# Editing a minibinder against L-2,4-diaminobutyric acid acetyltransferase

Target, L-2,4-diaminobutyric acid acetyltransferase from Betaproteobacteria: MNETETSYQQNVEALQYRCARPEDGIAVWKLVQASGTLEANTAYFYLIFCSDFAQTCLIAEYEGKPVGVIVGYHPPKETDTAFCWQIGVHPDWRGLGVASRLLMQWLQLPANRAVRYVTATVATDNEPSDRLFRSLARRLNVNCDVKPHFTESLLEPGHAPEPLYRIGPVDRSREQDAEESMQSARVRV

Starting binder: MKTKFEKDKERLSAYFARMMKEEGLTYFELRRRVLEEGSEEIKQLFDLFTDEELREIAREVLAQ

In silico complex, binder last:
Amino acid sequence: MNETETSYQQNVEALQYRCARPEDGIAVWKLVQASGTLEANTAYFYLIFCSDFAQTCLIAEYEGKPVGVIVGYHPPKETDTAFCWQIGVHPDWRGLGVASRLLMQWLQLPANRAVRYVTATVATDNEPSDRLFRSLARRLNVNCDVKPHFTESLLEPGHAPEPLYRIGPVDRSREQDAEESMQSARVRV
Amino acid sequence: MKTKFEKDKERLSAYFARMMKEEGLTYFELRRRVLEEGSEEIKQLFDLFTDEELREIAREVLAQ
């Protein structure tokens, strides 16, 4: 029986967090399918995001295998905003705080350091995601504003409407001060 | 009136108190129990908190 050994090997402290790379696309696609809770996009969608948007996509891995993901980007019209399109955790890793850790690590990515707002659309029948994004706002000590966005008339029949969650503004004064100091000092390697 | 977060934290604290004080599990054993046998509801509740927050809740429960 390997149940005890398997449990010890799934230690969250052993998870490594990094940006996506193009070669992750298929593995992320498989992770989303295995999640059981996300609408899977085509494999090509994940190839594009892990390539062109790699800097805003986060991978959690255990021993080189993806077990958690955030797929996101900066809306071109709102450059101080990071949109979380999908967040997923492999079923064997749920219940360990990984989803909340993913969100915090994602917001700390270099590409997100100037971000003041985190956004997502959450279907009105998706209580787990509603609670997850509200917990992020609580952790950051900021407002979570929820407004109509993708209404039923814009979505396929039977799809619940997807209001926009807007979390922020996040205080980035430390990151801004460090960036200004580096620019002023003309930082050398 | 309690917020959703306060209600969620209270539920989690009650779960920790039952598993750690009444059943005598260590924090490690509690984490293993959730992973191996936890309902989807309890796993979702855990996932609203970071690992650091879960540890702090456990310390608070044991200090009481």

Every structure and every statement about binding here comes from computational prediction, not measurement.

## Mutant 1

What does F5→E in the binder's first helix do?

Prediction: Predicted binding is unchanged. Neither the aromatic nor the acidic version docks reliably, so the starting design remains the current lead.

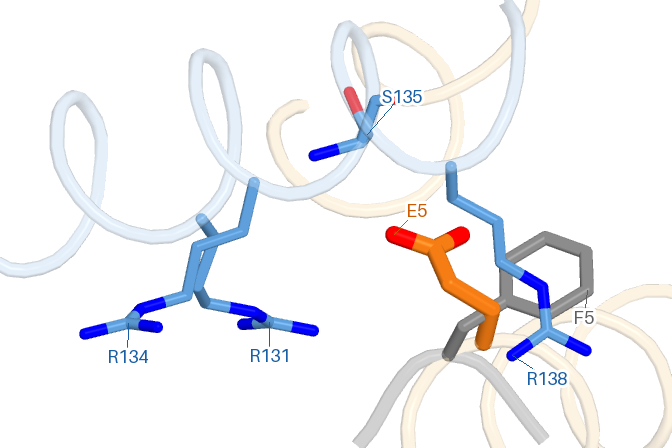
F5→E near target R131, R134, S135 and R138, with the old side chain gray, the new one orange and the target blue. Throughout, dashed lines are the polar contacts of just the one model drawn; the discussion ignores those that don't recur across predictions.

## Mutant 2

How does F28→L in helix 2 fare?

Prediction: The edit is predicted to be tolerated, but is not kept. The binder's placement is uncertain with either hydrophobic side chain.

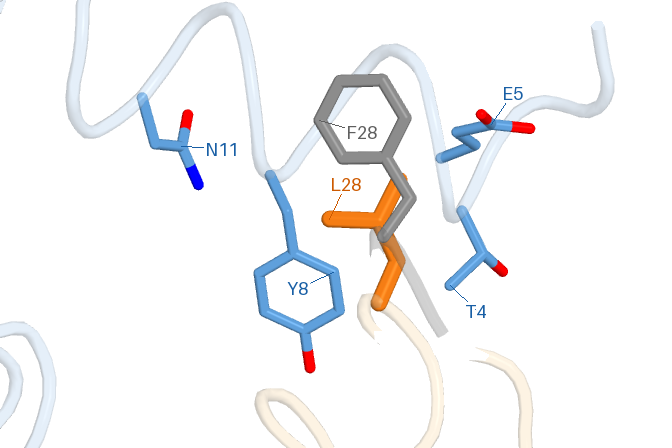
F28→L near target T4, E5, Y8 and N11.

## Mutant 3

What follows from pairing R31→Y in helix 2 with E52→D in helix 4?

Prediction: Predicted binding is reduced, and both are dropped. The pair removes a positive charge and shortens an acid, but no trustworthy pose explains the loss.

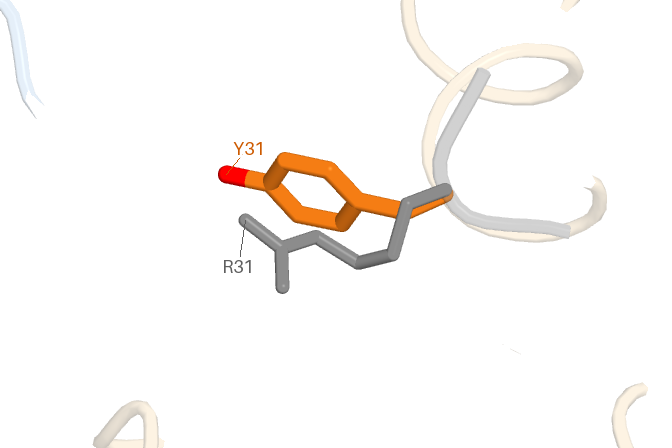
R31→Y, with the old binder overlaid on the new pose and no target residue close enough to draw.

## Mutant 4

Does R55→K in helix 4 matter?

Prediction: Predicted binding is unchanged, and R55 stays. The charge is conserved, and docking remains uncertain.

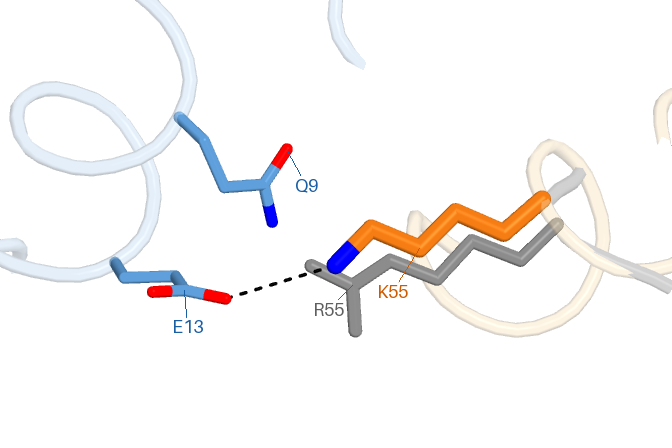
R55→K near target Q9 and E13.

## Mutant 5

What about R11→M in helix 1 with K43→L in helix 3?

Prediction: The pair is predicted to be neutral and is set aside. Trading two positive side chains for hydrophobic ones still yields no dependable pose.

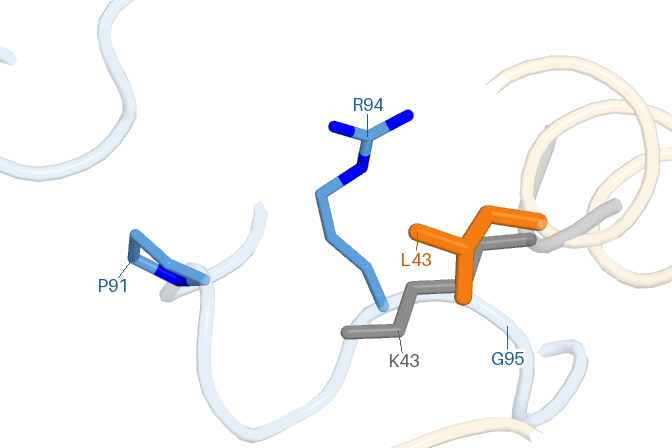
K43→L near target P91, R94 and G95.

## Mutant 6

What happens with K4→E in helix 1?

Prediction: Predicted binding is improved, and this becomes the current lead. The binder now docks convincingly, yet E4 has no consistent target partner, so its contacts do not explain the gain.

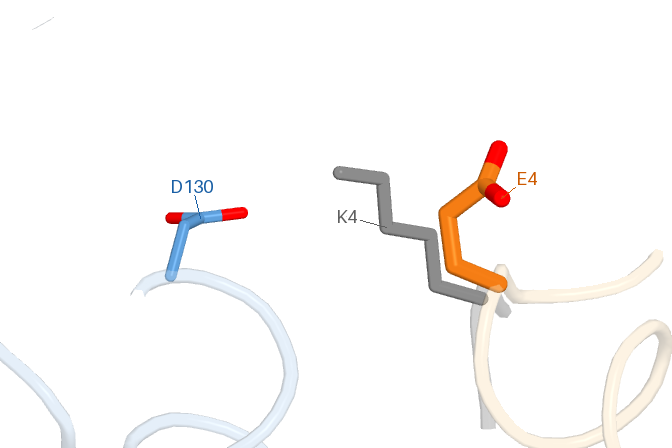
K4→E near target D130.

## Mutant 7

How does D51→N in helix 4 affect the complex?

Prediction: It is predicted to destabilize the complex and is rejected. D51 rests against target V12 and forms a salt bridge with target R101. Neutral asparagine cannot form that bridge, and the pose becomes uncertain.

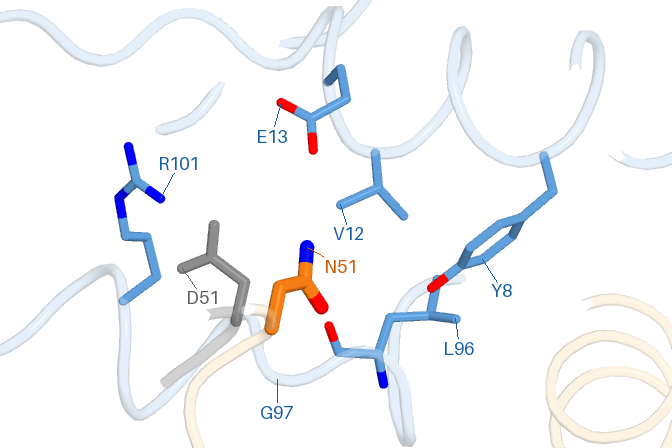
D51→N near target V12, E13 and R101.

## Mutant 8

What comes of R31→Q in helix 2 plus T50→I in the loop before helix 4?

Prediction: Predicted binding is greatly improved, and both edits enter the current lead. Q31 gives up arginine's salt bridge to target E13 but still touches target L96. I50 keeps threonine's contacts with target S100 and R139 and adds R101, while binder D51 loses its bridge to R101.

Isoleucine may fit well against the nonpolar stems of those arginines, though neither edit can be credited alone.

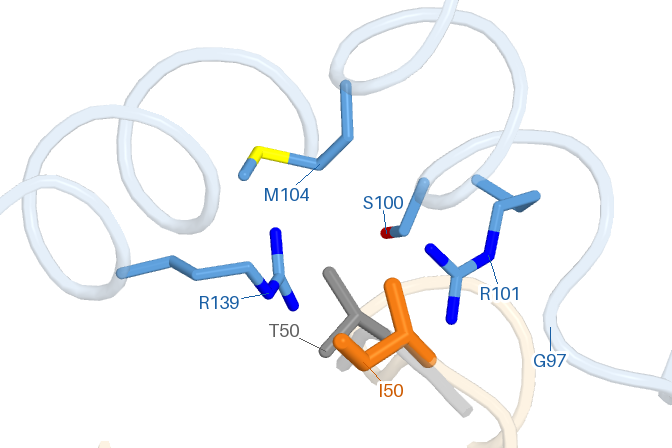
T50→I near target S100, R101, M104 and R139.

## Mutant 9

How do F5→M in helix 1 and L48→W in helix 3 fare together?

Prediction: The pair is predicted to be severely damaging and is discarded. M5 touches target R138 as F5 does. L48 nestles against target R131, L132 and S135. W48 loses the S135 packing, keeps the backbone hydrogen bonds and adds a hydrogen bond to the backbone of target P128.

Binder E4 gains a salt bridge to target R131, and binder E53 meets target R139. Tryptophan may be too bulky, but its effect is not isolated.

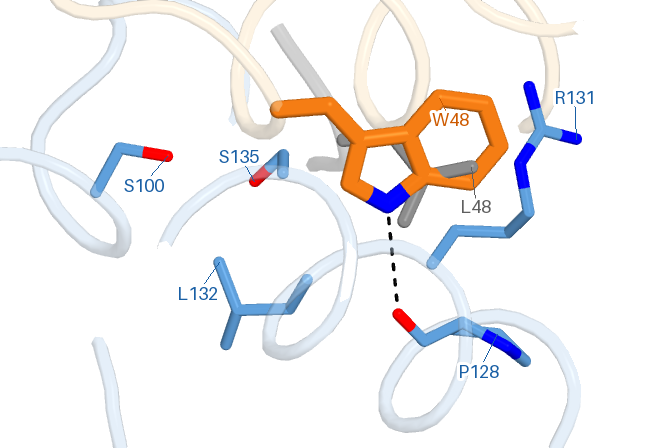
L48→W near target P128, R131, L132 and S135.

## Mutant 10

What does L48→Y do alone?

Prediction: Predicted binding is reduced, so L48 stays. Tyrosine preserves the backbone hydrogen bonds to target S100, S135 and R139, but of leucine's three packing partners it keeps only R131. Binder D47 also loses contact with target R94, while binder E4 gains the R131 bridge. Both aromatic replacements suggest that this spot better suits a compact aliphatic side chain.

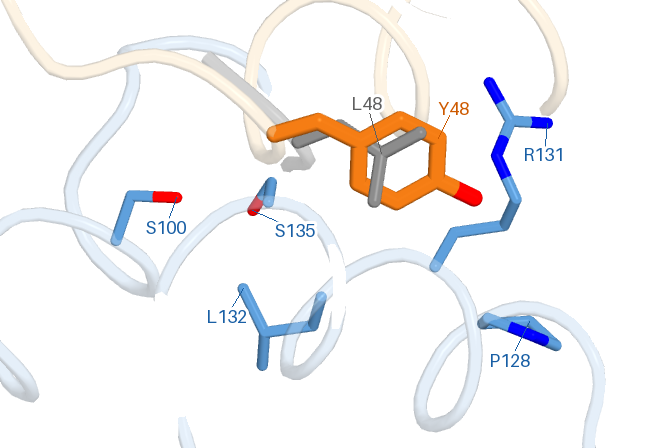
L48→Y near target R131, L132 and S135.

## Mutant 11

What is the effect of L35→V in helix 2?

Prediction: The edit is predicted to stabilize the complex and joins the current lead. Leucine touches target W93 and L96, whereas valine touches only L96. The shorter side chain may sit more easily against this loop, though the contacts show no clear reason.

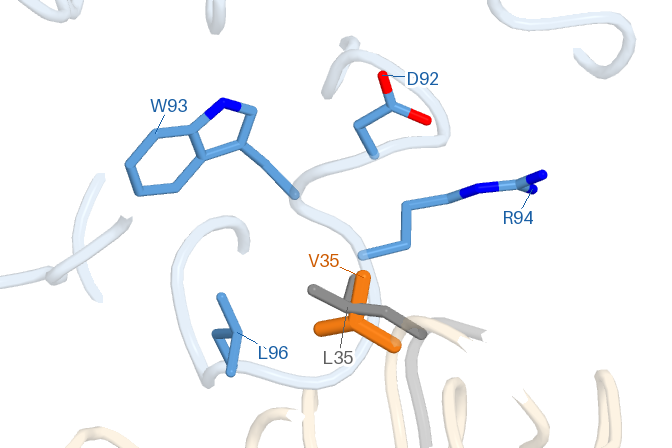
L35→V near target W93 and L96.

## Mutant 12

Does F5→Y in helix 1 make a difference?

Prediction: Predicted binding is unchanged, and F5 is retained. Either ring lies against target R138, so the hydroxyl seems to add little. Elsewhere, binder R55 loses its salt bridge to target E13 without evident cost.

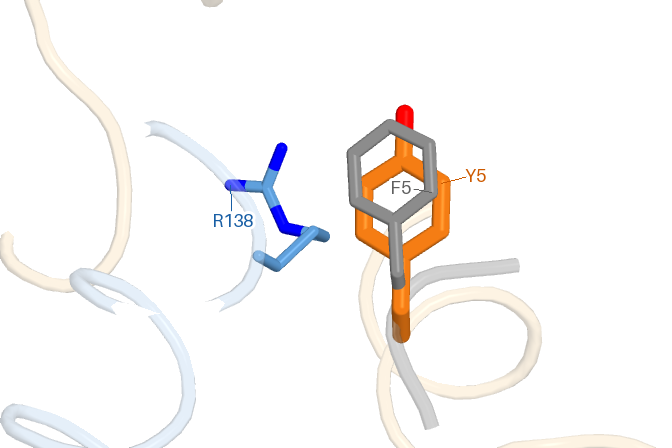
F5→Y beside target R138.

## Mutant 13

What if D51→N and R55→K are combined in helix 4?

Prediction: Predicted binding is sharply reduced, and neither edit is kept. In the current lead, D51 touches target V12 near the like-charged target E13, which pairs with binder R55. The mutant has no reliable pose, so the cause cannot be traced to either edit.

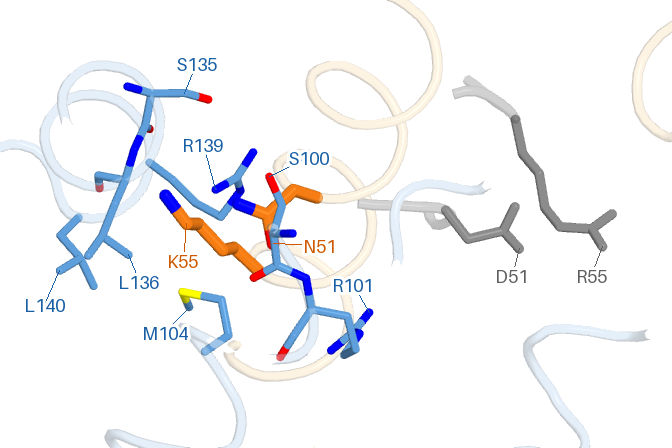
The D51→N, R55→K mutant overlaid on the earlier pose, near target S100, R101, M104 and R139.

## Mutant 14

How does D51→N alone fare in the current lead?

Prediction: It is predicted to be damaging and is dropped. Asparagine removes the like-charge pairing with target E13, which it only grazes, but loses the contact with target V12. Binder D47 also slips off target A99.

Aspartate is thus favored even without its R101 bridge, perhaps because it helps seat helix 4. The steeper fall in mutant 13 suggests that R55→K adds harm in that combination.

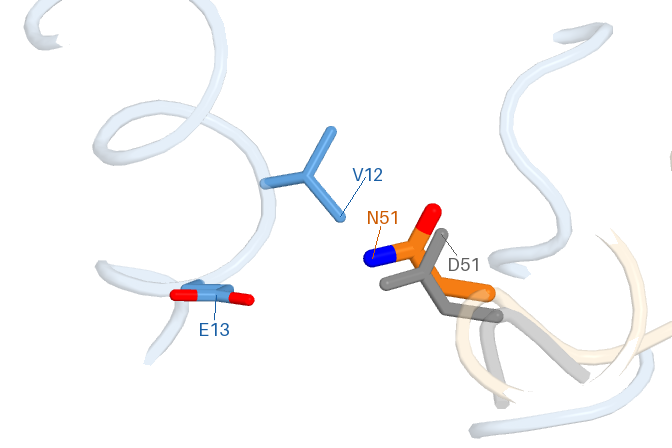
D51→N near target V12 and E13.

## Mutant 15

What does F16→M in helix 1 change?

Prediction: The edit is predicted to be tolerated, with no gain, and is not adopted. Neither side chain makes lasting contact with the target.

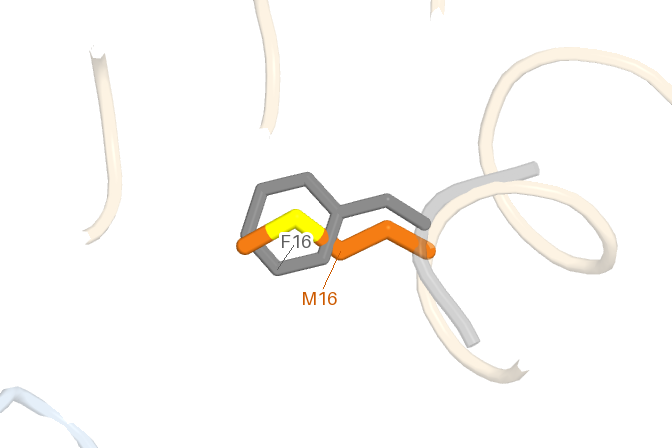
F16→M, with no target residue close enough to draw.

## What this target wants

The best design comes from mutant 11 and carries K4→E, R31→Q, L35→V and T50→I. It docks confidently, with predicted binding greatly improved over the start.

Final binder: MKTEFEKDKERLSAYFARMMKEEGLTYFELQRRVVEEGSEEIKQLFDLFIDEELREIAREVLAQ

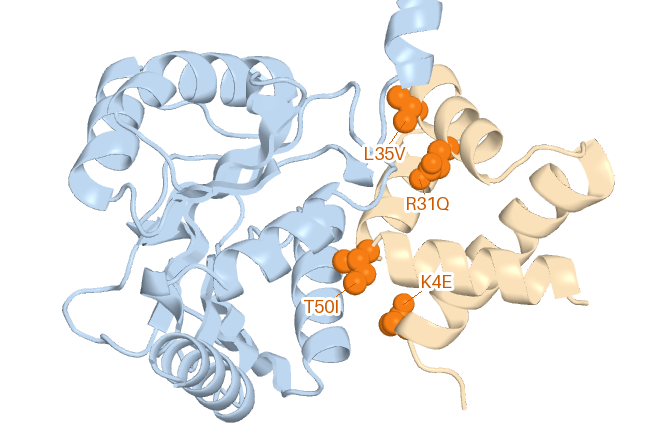
The final complex, with the target pale blue, the binder pale orange and the side chains that differ from the start as orange spheres.

The modelled interface centers on binder positions 47 to 51. D47 hydrogen-bonds to the target backbone from G95 to V98, L48 fits against target R131, L132 and S135, and I50 meets target S100, R101 and R139. The predictions favor leucine at 48, aspartate at 51 beside target V12, and isoleucine at 50 together with glutamine at 31. They also favor valine at 35 against target L96, and glutamate over lysine at 4.

Around this core, binder acids meet target arginines: D8 with R131, E40 with R94, E52 with R101, and E53 with R138 and R139. Of these four, only E52 is ever edited, and never alone, so their individual value is unknown. Position 5 accepts phenylalanine or tyrosine against target R138.

The predictions favor avoiding bulky aromatics at 48 and asparagine at 51, especially alongside lysine at 55.